Designing a minibinder against GreA

The target is transcription elongation factor GreA from the Parcubacteria group.

Target sequence: MDKTQTYLTVEGKAKLQTDLADLKLKLREIADRIDKAKELGDLSENAEYHEAKEDYAFTQGKIQQIEYDLTHGVVISHNKQSTIVDVGATIVVKRENGKTSKYTIVGSNEASPAQGLISNESPIGQAFLGRKKGDVVEVKTPTGGVKYTIEEIQ

Starting binder sequence: SPERRRRLDADLEAVLREVLRENARRPVIVVMRKLKIAMDSFVIEEPGADPERALRLYERAVRELLRQRRRRARRR

Computed backbone of the complex, before any changes:
């Protein structure tokens, strides 16, 4: 099983393409900030120049991440009739403390914890993949272990 | 509570620092992916985790990664 494959939903791919275009525009704005700061002379003491350079590197890193995923990602969709958790599935799970949560398994580029979108590459996503309704799953996180019960696969 | 929030921040910072340490020789793009996965996992798993604060800590970790790689490049 190749657990490192990058997956994209159709919607996720479209969002990443939009995000990429926006970041490229931002990069050009930052390049302008760098050029204007260069006109001020002593660059070693120019806080705006150094800040802009750091912003450029950060933004460029984000662009490279998205470009990699758009190039290597496999577009997939979930079969709603499946009884097994796969990428694209939405599941309802219950923690030991009784809290119920609804998660959709997506690729890492689409992941958004606030929206219940969990990465297939994360420990929690990996623990749920291949499971079925009723399974009890223990997820080891960097800060400890958490047990979940899968109550529904949608 | 402010005290719980500081504890959660410190826990995430430790996680992200470990990712940086364990992946010191890996390509930037790979490390950025691992940092994001770690942040997202933390937000999902830890009760009370604030996604906005977690994102800021993640961005700080990426900036540290980039600074470390610039220092490494200059020594070569």
């Amino acid at each position: 099983m190749d657990k490192t494959q990058t997956y994209l939903t159709v919607e996720g791919k479209a969002k990443l393409q939009t995000d990429l275009a926006d970041l490229k525009l931002k990069l050009r704005e930052i390049a302008d900030r760098i050029d204007k700061a260069k006109e001020l002379g002593d660059l070693s003491e120019n806080a705006e120049y150094h800040e802009a350079k750091e912003d450029y590197a950060f933004t460029q890193g984000k662009i490279q991440q998205i470009e990699y995923d758009l190039t290597h990602g496999v577009v997939i969709s979930h079969n709603k009739q499946s009884t097994i958790v796969d990428v694209g599935a939405t599941i309802v799970v219950k923690r030991e403390n009784g809290k119920t949560s609804k998660y959709t398994i997506v690729g890492s580029n689409e992941a958004s914890p606030a929206q219940g979108l969990i990465s297939n590459e994360s420990p929690i996503g990996q623990a749920f993949l291949g499971r079925k309704k009723g399974d009890v799953v223990e997820v080891k996180t960097p800060t400890g272990g958490v047990k979940y019960t899968i109550e529904e696969i949608q | 509570s402010p005290e719980r929030r500081r504890r959660l921040d410190a826990d995430l910072e430790a996680v992200l620092r470990e990712v940086l340490r364990e992946n010191a020789r890996r390509p930037v793009i790979v490390v950025m992916r691992k940092l994001k996965i770690a942040m997202d996992s933390f937000v999902i798993e830890e009760p009370g985790a604030d996604p906005e604060r977690a994102l800021r800590l993640y961005e700080r970790a990426v900036r540290e990664l980039l600074r470390q790689r610039r220092r490494r490049a200059r020594r070569r």

All structures and binding changes described here are computational predictions, not experimental observations.

1. The first candidate, L66I in binder helix 3, is predicted to improve binding. Leucine and isoleucine both rest against target A57 and F58, while binder K36 loses a hydrogen bond to the backbone of target S108. The contacts offer no clear explanation, though isoleucine's shape may suit this hydrophobic patch better. This candidate becomes the parent sequence.

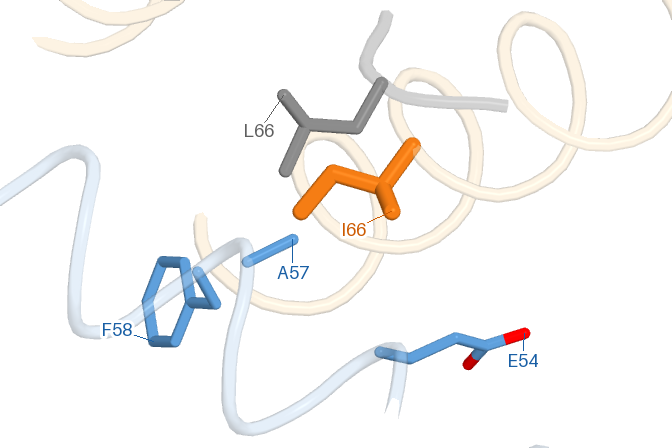
L66I beside target E54, A57 and F58, with the old side chain gray, the new one orange and target residues blue. Only one of the repeated predictions is pictured each time, with dashes for its possible hydrogen bonds; the text goes by what most predictions agree on, which may be fewer bonds.

2. P47E, in the loop after binder helix 2, leaves predicted binding about the same. Proline only grazes target R95, and glutamate merely brushes R95 and K99 without forming a salt bridge. The parent sequence stands.

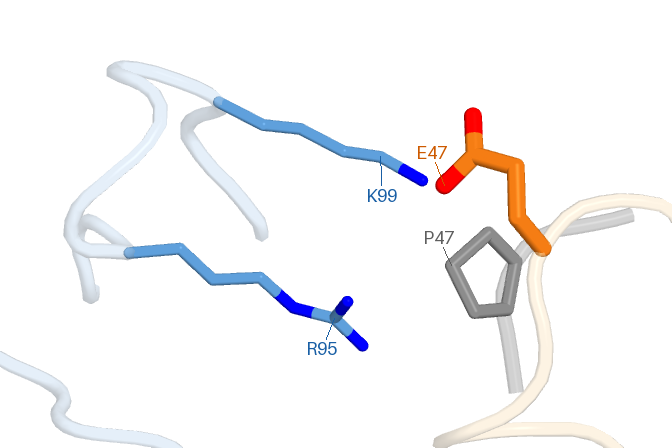
P47E near target R95 and K99.

3. I66K is strongly disfavored by the calculation, which can no longer place the binder reliably. The likely problem is a charged side chain where isoleucine covers the nonpolar target residues A57 and F58.

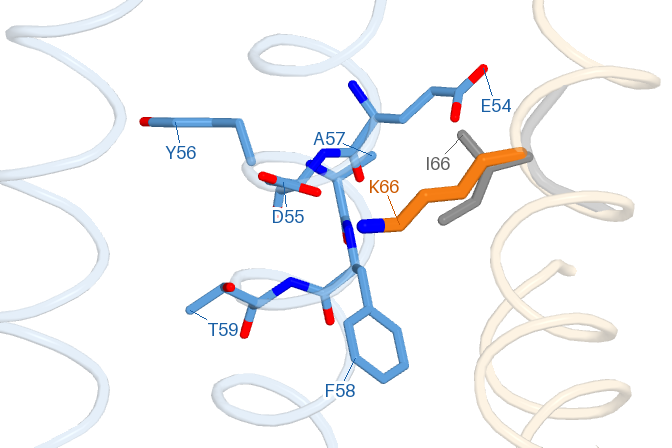
I66K overlaid on the parent sequence's pose, near target E54, A57 and F58.

4. D40K, in helix 2, is predicted to impair binding severely. Aspartate lies against target P113, whereas lysine meets A111 and hydrogen-bonds to its backbone. Binder K36 loses its own bond to that backbone, binder I29 loses a backbone hydrogen bond to target Q65, and binder V15 leaves target P142. The longer, oppositely charged side chain seems to unsettle the wider interface.

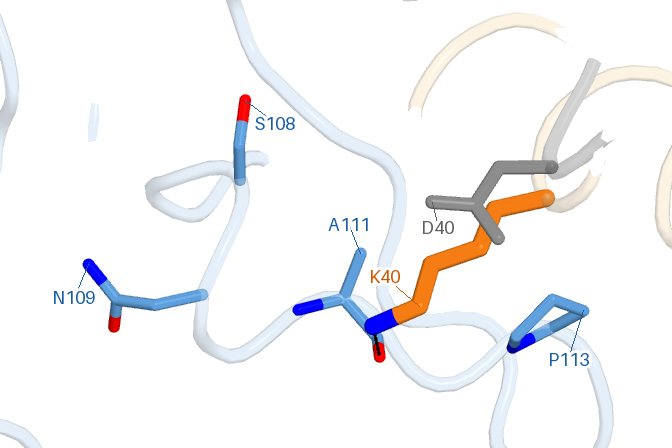
D40K with target S108, N109, A111 and P113.

5. With I44A, also in helix 2, predicted binding is essentially unchanged. Isoleucine sits among target Y103, P113, I118 and I124, and alanine only skims the first three. There may be compensation, as binder E45 reaches target I124 and binder K36 regains its bond to target S108. The parent sequence keeps I44.

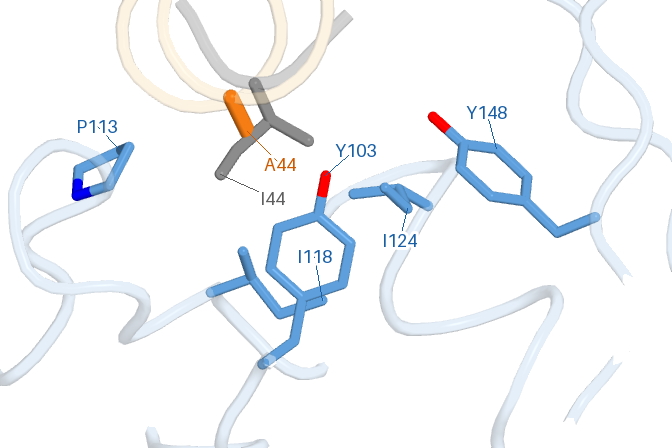
I44A among target Y103, P113, I118 and I124.

6. The calculation disfavors I37H in helix 2. Isoleucine fits against target E121 and S122. Histidine keeps E121 and adds a hydrogen bond to target S108, but gives up S122, and the backbone bond between binder I29 and target Q65 goes too. The new polar contact apparently does not repay the lost fit.

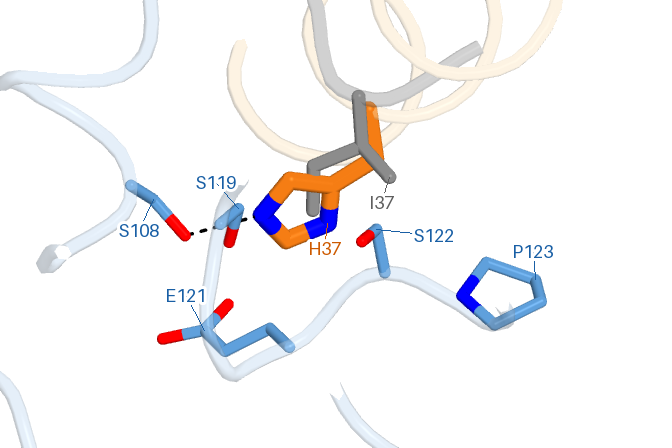
I37H near target S108, E121 and S122.

7. Together, M32V, P47K, R63F and I66V are predicted to impair binding greatly, and no reliable bound arrangement emerges. In the parent sequence, binder M32 spans target F58, G61 and K62, binder R63 pairs with target D55, and binder I66 covers target A57 and F58. Shortening two hydrophobic side chains while removing a salt bridge plausibly loosens the hold on this target helix, but no single swap can be blamed.

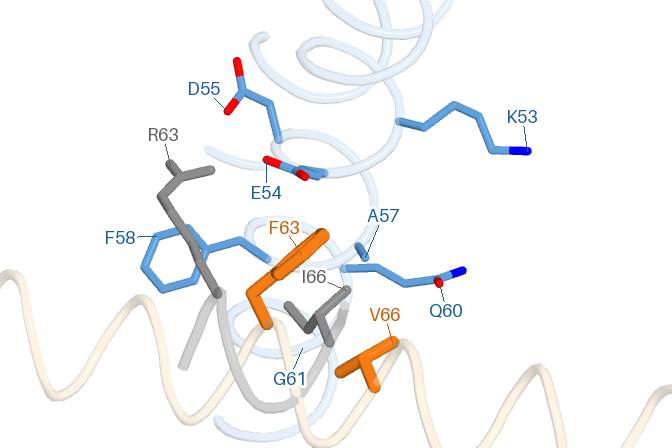
R63F and I66V facing target E54, D55, A57 and F58.

8. The candidate carrying R33L, E46L, P47K and R70S is heavily disfavored by the calculation. Leucine at 33, in helix 2, cannot reproduce arginine's salt bridges to target D69 and E121, and leucine at loop position 46 loses the hydrogen bond to target T143. Binder K47 finds no lasting partner, and S70 gives up arginine's contact with target K53. A new salt bridge from binder R26 to target D2 appears too little to offset these combined losses.

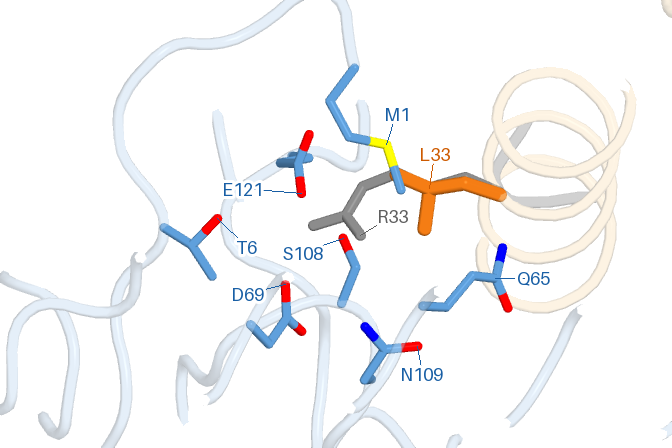
R33L near target Q65, D69, S108 and E121.

9. Combining V15I, I29F, M32A and P51V is predicted to impair binding. Position 15, in helix 1, still meets target P142. Phenylalanine at 29 keeps the backbone bond to target Q65 but loses the packing against Q64 and Q65. Alanine at 32 falls short of target F58, G61 and K62, and valine at 51 hardly reaches target A114. Thinner packing overall is a reasonable explanation.

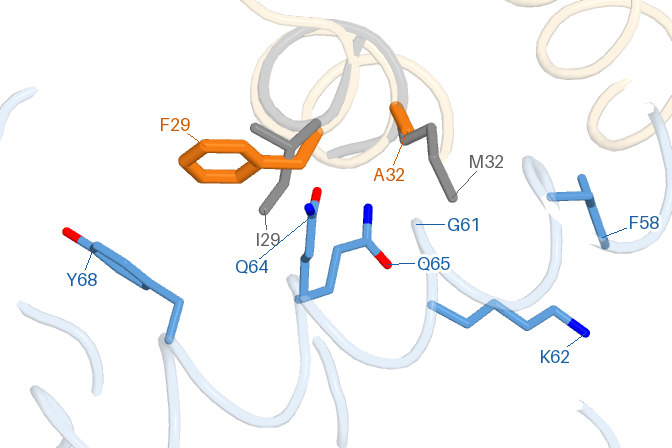
I29F and M32A along target F58, G61, K62, Q64 and Q65.

10. I29Y, in helix 2, is favored by the calculation. Tyrosine keeps the packing against target Q64 and Q65 and extends it to G61, although the backbone bond to Q65 is no longer seen. Glycine leaves an open spot on a helix surface, which a broad ring may cover well. The swap joins the parent sequence.

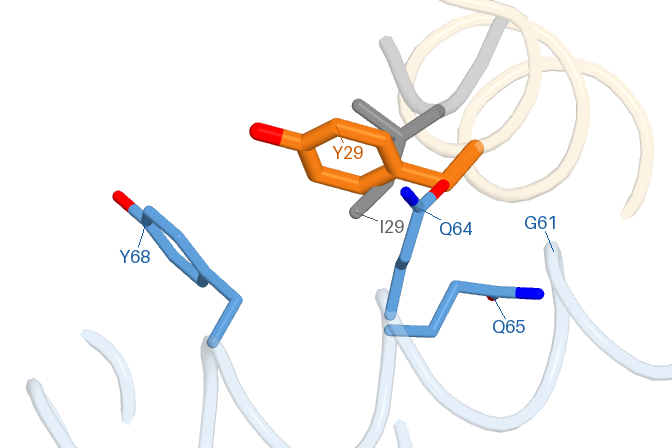
I29Y with target G61, Q64, Q65 and Y68.

11. R67M, in helix 3, is predicted to impair binding sharply. Arginine both lies against target E54 and forms a salt bridge with it, while neutral methionine makes no lasting target contact. Binder Y29 also trades target G61 for Y68, and binder M32 and I66 lose target F58 and E54, respectively. The charge pair probably helps seat both binder helices.

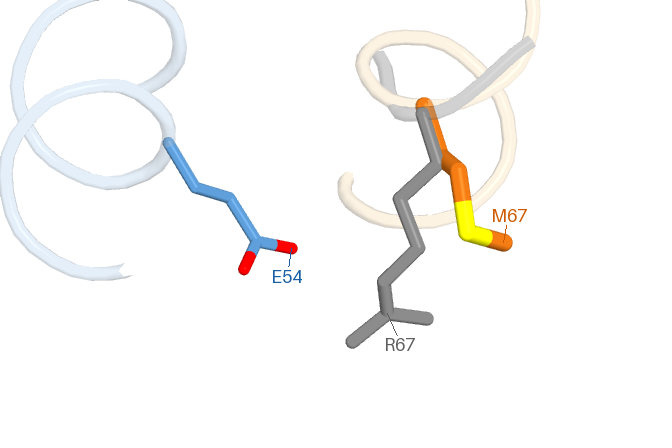
R67M opposite target E54.

12. The calculation favors the combination of R26Q, V28L, M39A and P47E. Binder E47 hydrogen-bonds to target N97, where proline has no stable partner, and binder Y29 adds target Y68. Position 28 now just reaches target A57, while 26 and 39 make no sustained contact before or after. P47E alone is neutral in candidate 2, so the gain cannot simply be assigned to its new bond. All four swaps enter the parent sequence.

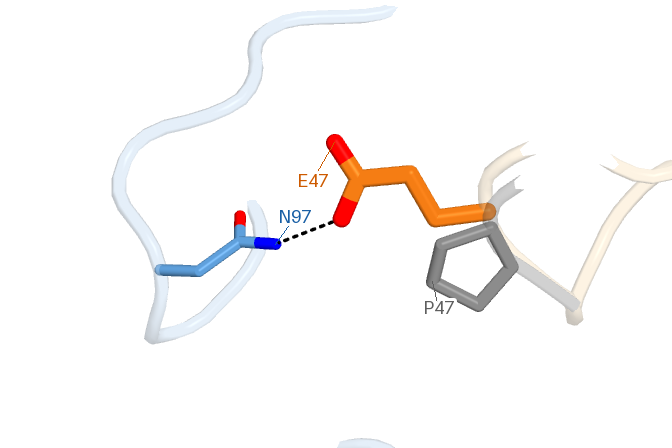
P47E beside target N97.

13. I66V is predicted to impair binding. Valine, one carbon smaller, still touches target E54 and A57 but no longer reaches F58, suggesting that contact with the aromatic ring matters. Binder R70 also comes close to the like-charged target K53, which may add repulsion.

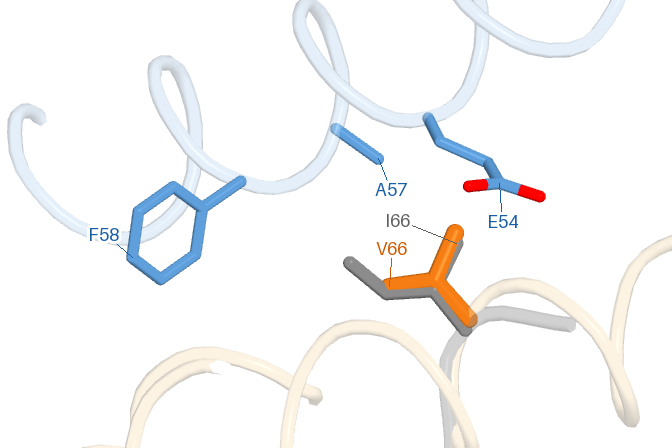
I66V with target E54, A57 and F58.

14. E45N, at the end of helix 2, makes little difference to predicted binding. Asparagine leans on target T141 just as glutamate does, so the charge seems dispensable, though binder E46 loses its packing against target T143. The parent sequence retains E45.

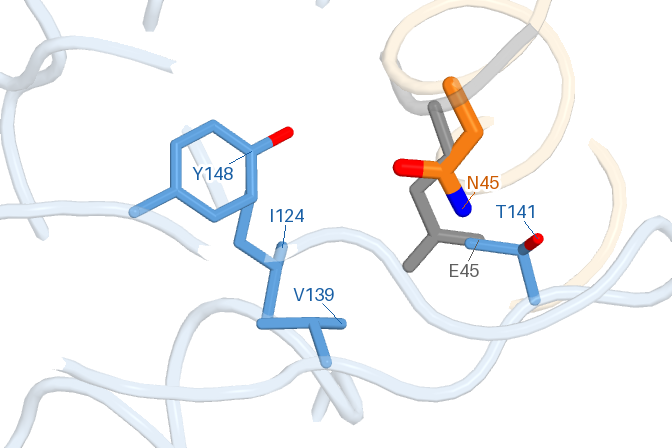
E45N near target I124, V139, T141 and Y148.

15. As a set, Y29H, R33N, E45W and I66Y are strongly disfavored by the calculation. Tryptophan at 45 spreads from target T141 onto P123 and P142, but histidine at 29 loses target G61 and Q64. Asparagine at 33 replaces the salt bridges with hydrogen bonds to target S108 and E121, and tyrosine at 66 leaves target E54 and F58 for G61. These losses presumably outweigh the added packing.

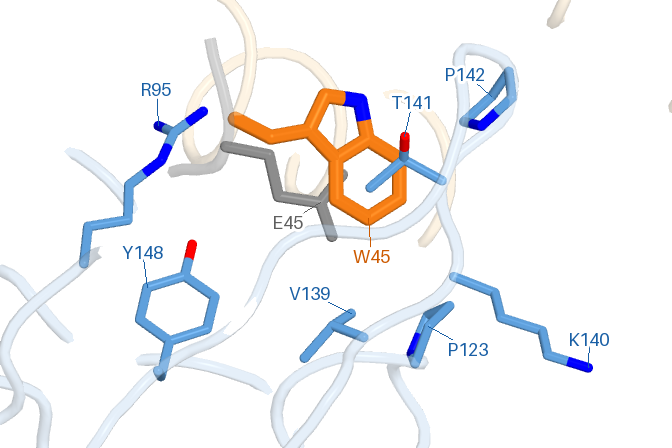
E45W among target P123, T141 and P142.

16. A candidate with Y29W, S41P, E47Q and R67H is predicted to impair binding. Tryptophan keeps tyrosine's partners, and glutamine at 47 moves the hydrogen bond from target N97 to K99. Proline at 41 presses against target P123 and P142, in a region serine only skims, but may distort helix 2. Histidine at 67 offers target E54 a hydrogen bond in place of the salt bridge. Either of the latter two swaps could contribute, but neither is tested alone.

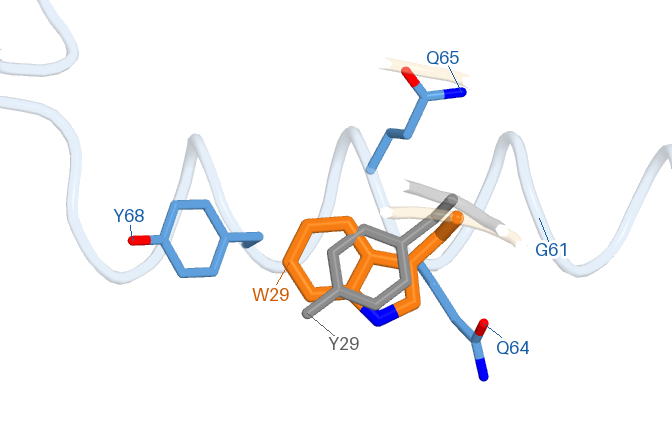
Y29W with target G61, Q64, Q65 and Y68.

17. I37H, E59F, R63V and R74L together are predicted to impair binding by a wide margin. Histidine again bonds to target S108, this time retaining both E121 and S122, and phenylalanine at 59 keeps the contact with target F58. Valine at 63 forfeits salt bridges to target E54 and D55, and leucine at 74 loses a glancing contact with target H50. The missing charge pairs may compound the penalty that I37H carries alone.

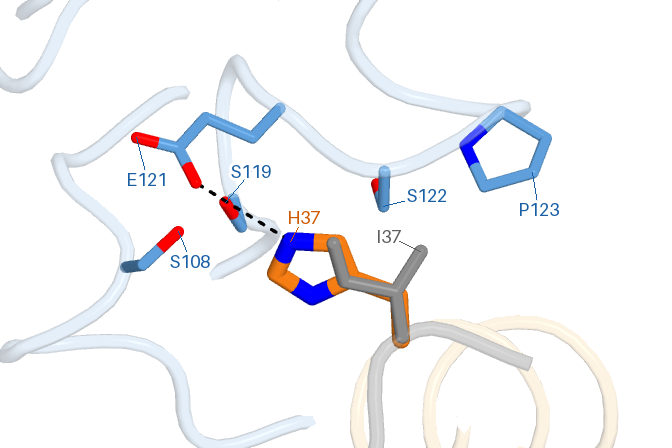
I37H beside target S108, E121, S122 and P123.

The best design overall is candidate 12, which carries R26Q, V28L, I29Y, M39A, P47E and L66I. It is predicted to bind far better than the starting design, and its interface is modelled with confidence.

Final binder sequence: SPERRRRLDADLEAVLREVLRENARQPLYVVMRKLKIAADSFVIEEEGADPERALRLYERAVRELIRQRRRRARRR

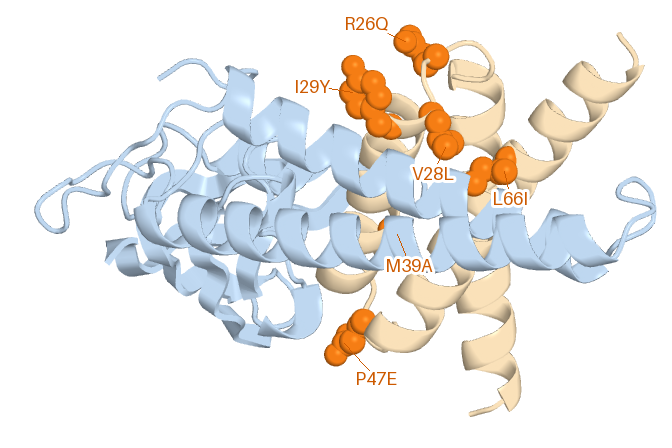
The final complex, with the target pale blue, the binder pale orange and side chains that differ from the start as orange spheres.

The predictions favor a binder that closely covers the target helix bearing A57, F58 and G61. Isoleucine is the best residue tried at binder position 66, apparently because it is nonpolar and suitably shaped to reach target F58. Tyrosine is preferred to isoleucine at 29, where it lies across target G61, Q64, Q65 and Y68. Binder M32 completes this patch, although it is changed only in combinations.

Around that packing, the calculation favors arginines facing the target's acidic residues: binder R67 with E54, R63 with E54 and D55, and R33 with D69 and E121. The evidence is direct for R67 and comes from grouped swaps for the other two. Binder helix 2 also does better with isoleucine than histidine at 37, and with aspartate than lysine at 40, while positions 44, 45 and 47 tolerate the single swaps tried. The changes the predictions argue against most clearly are a lysine at 40 or 66, a shortened side chain at 66, and loss of the positive charge at 67.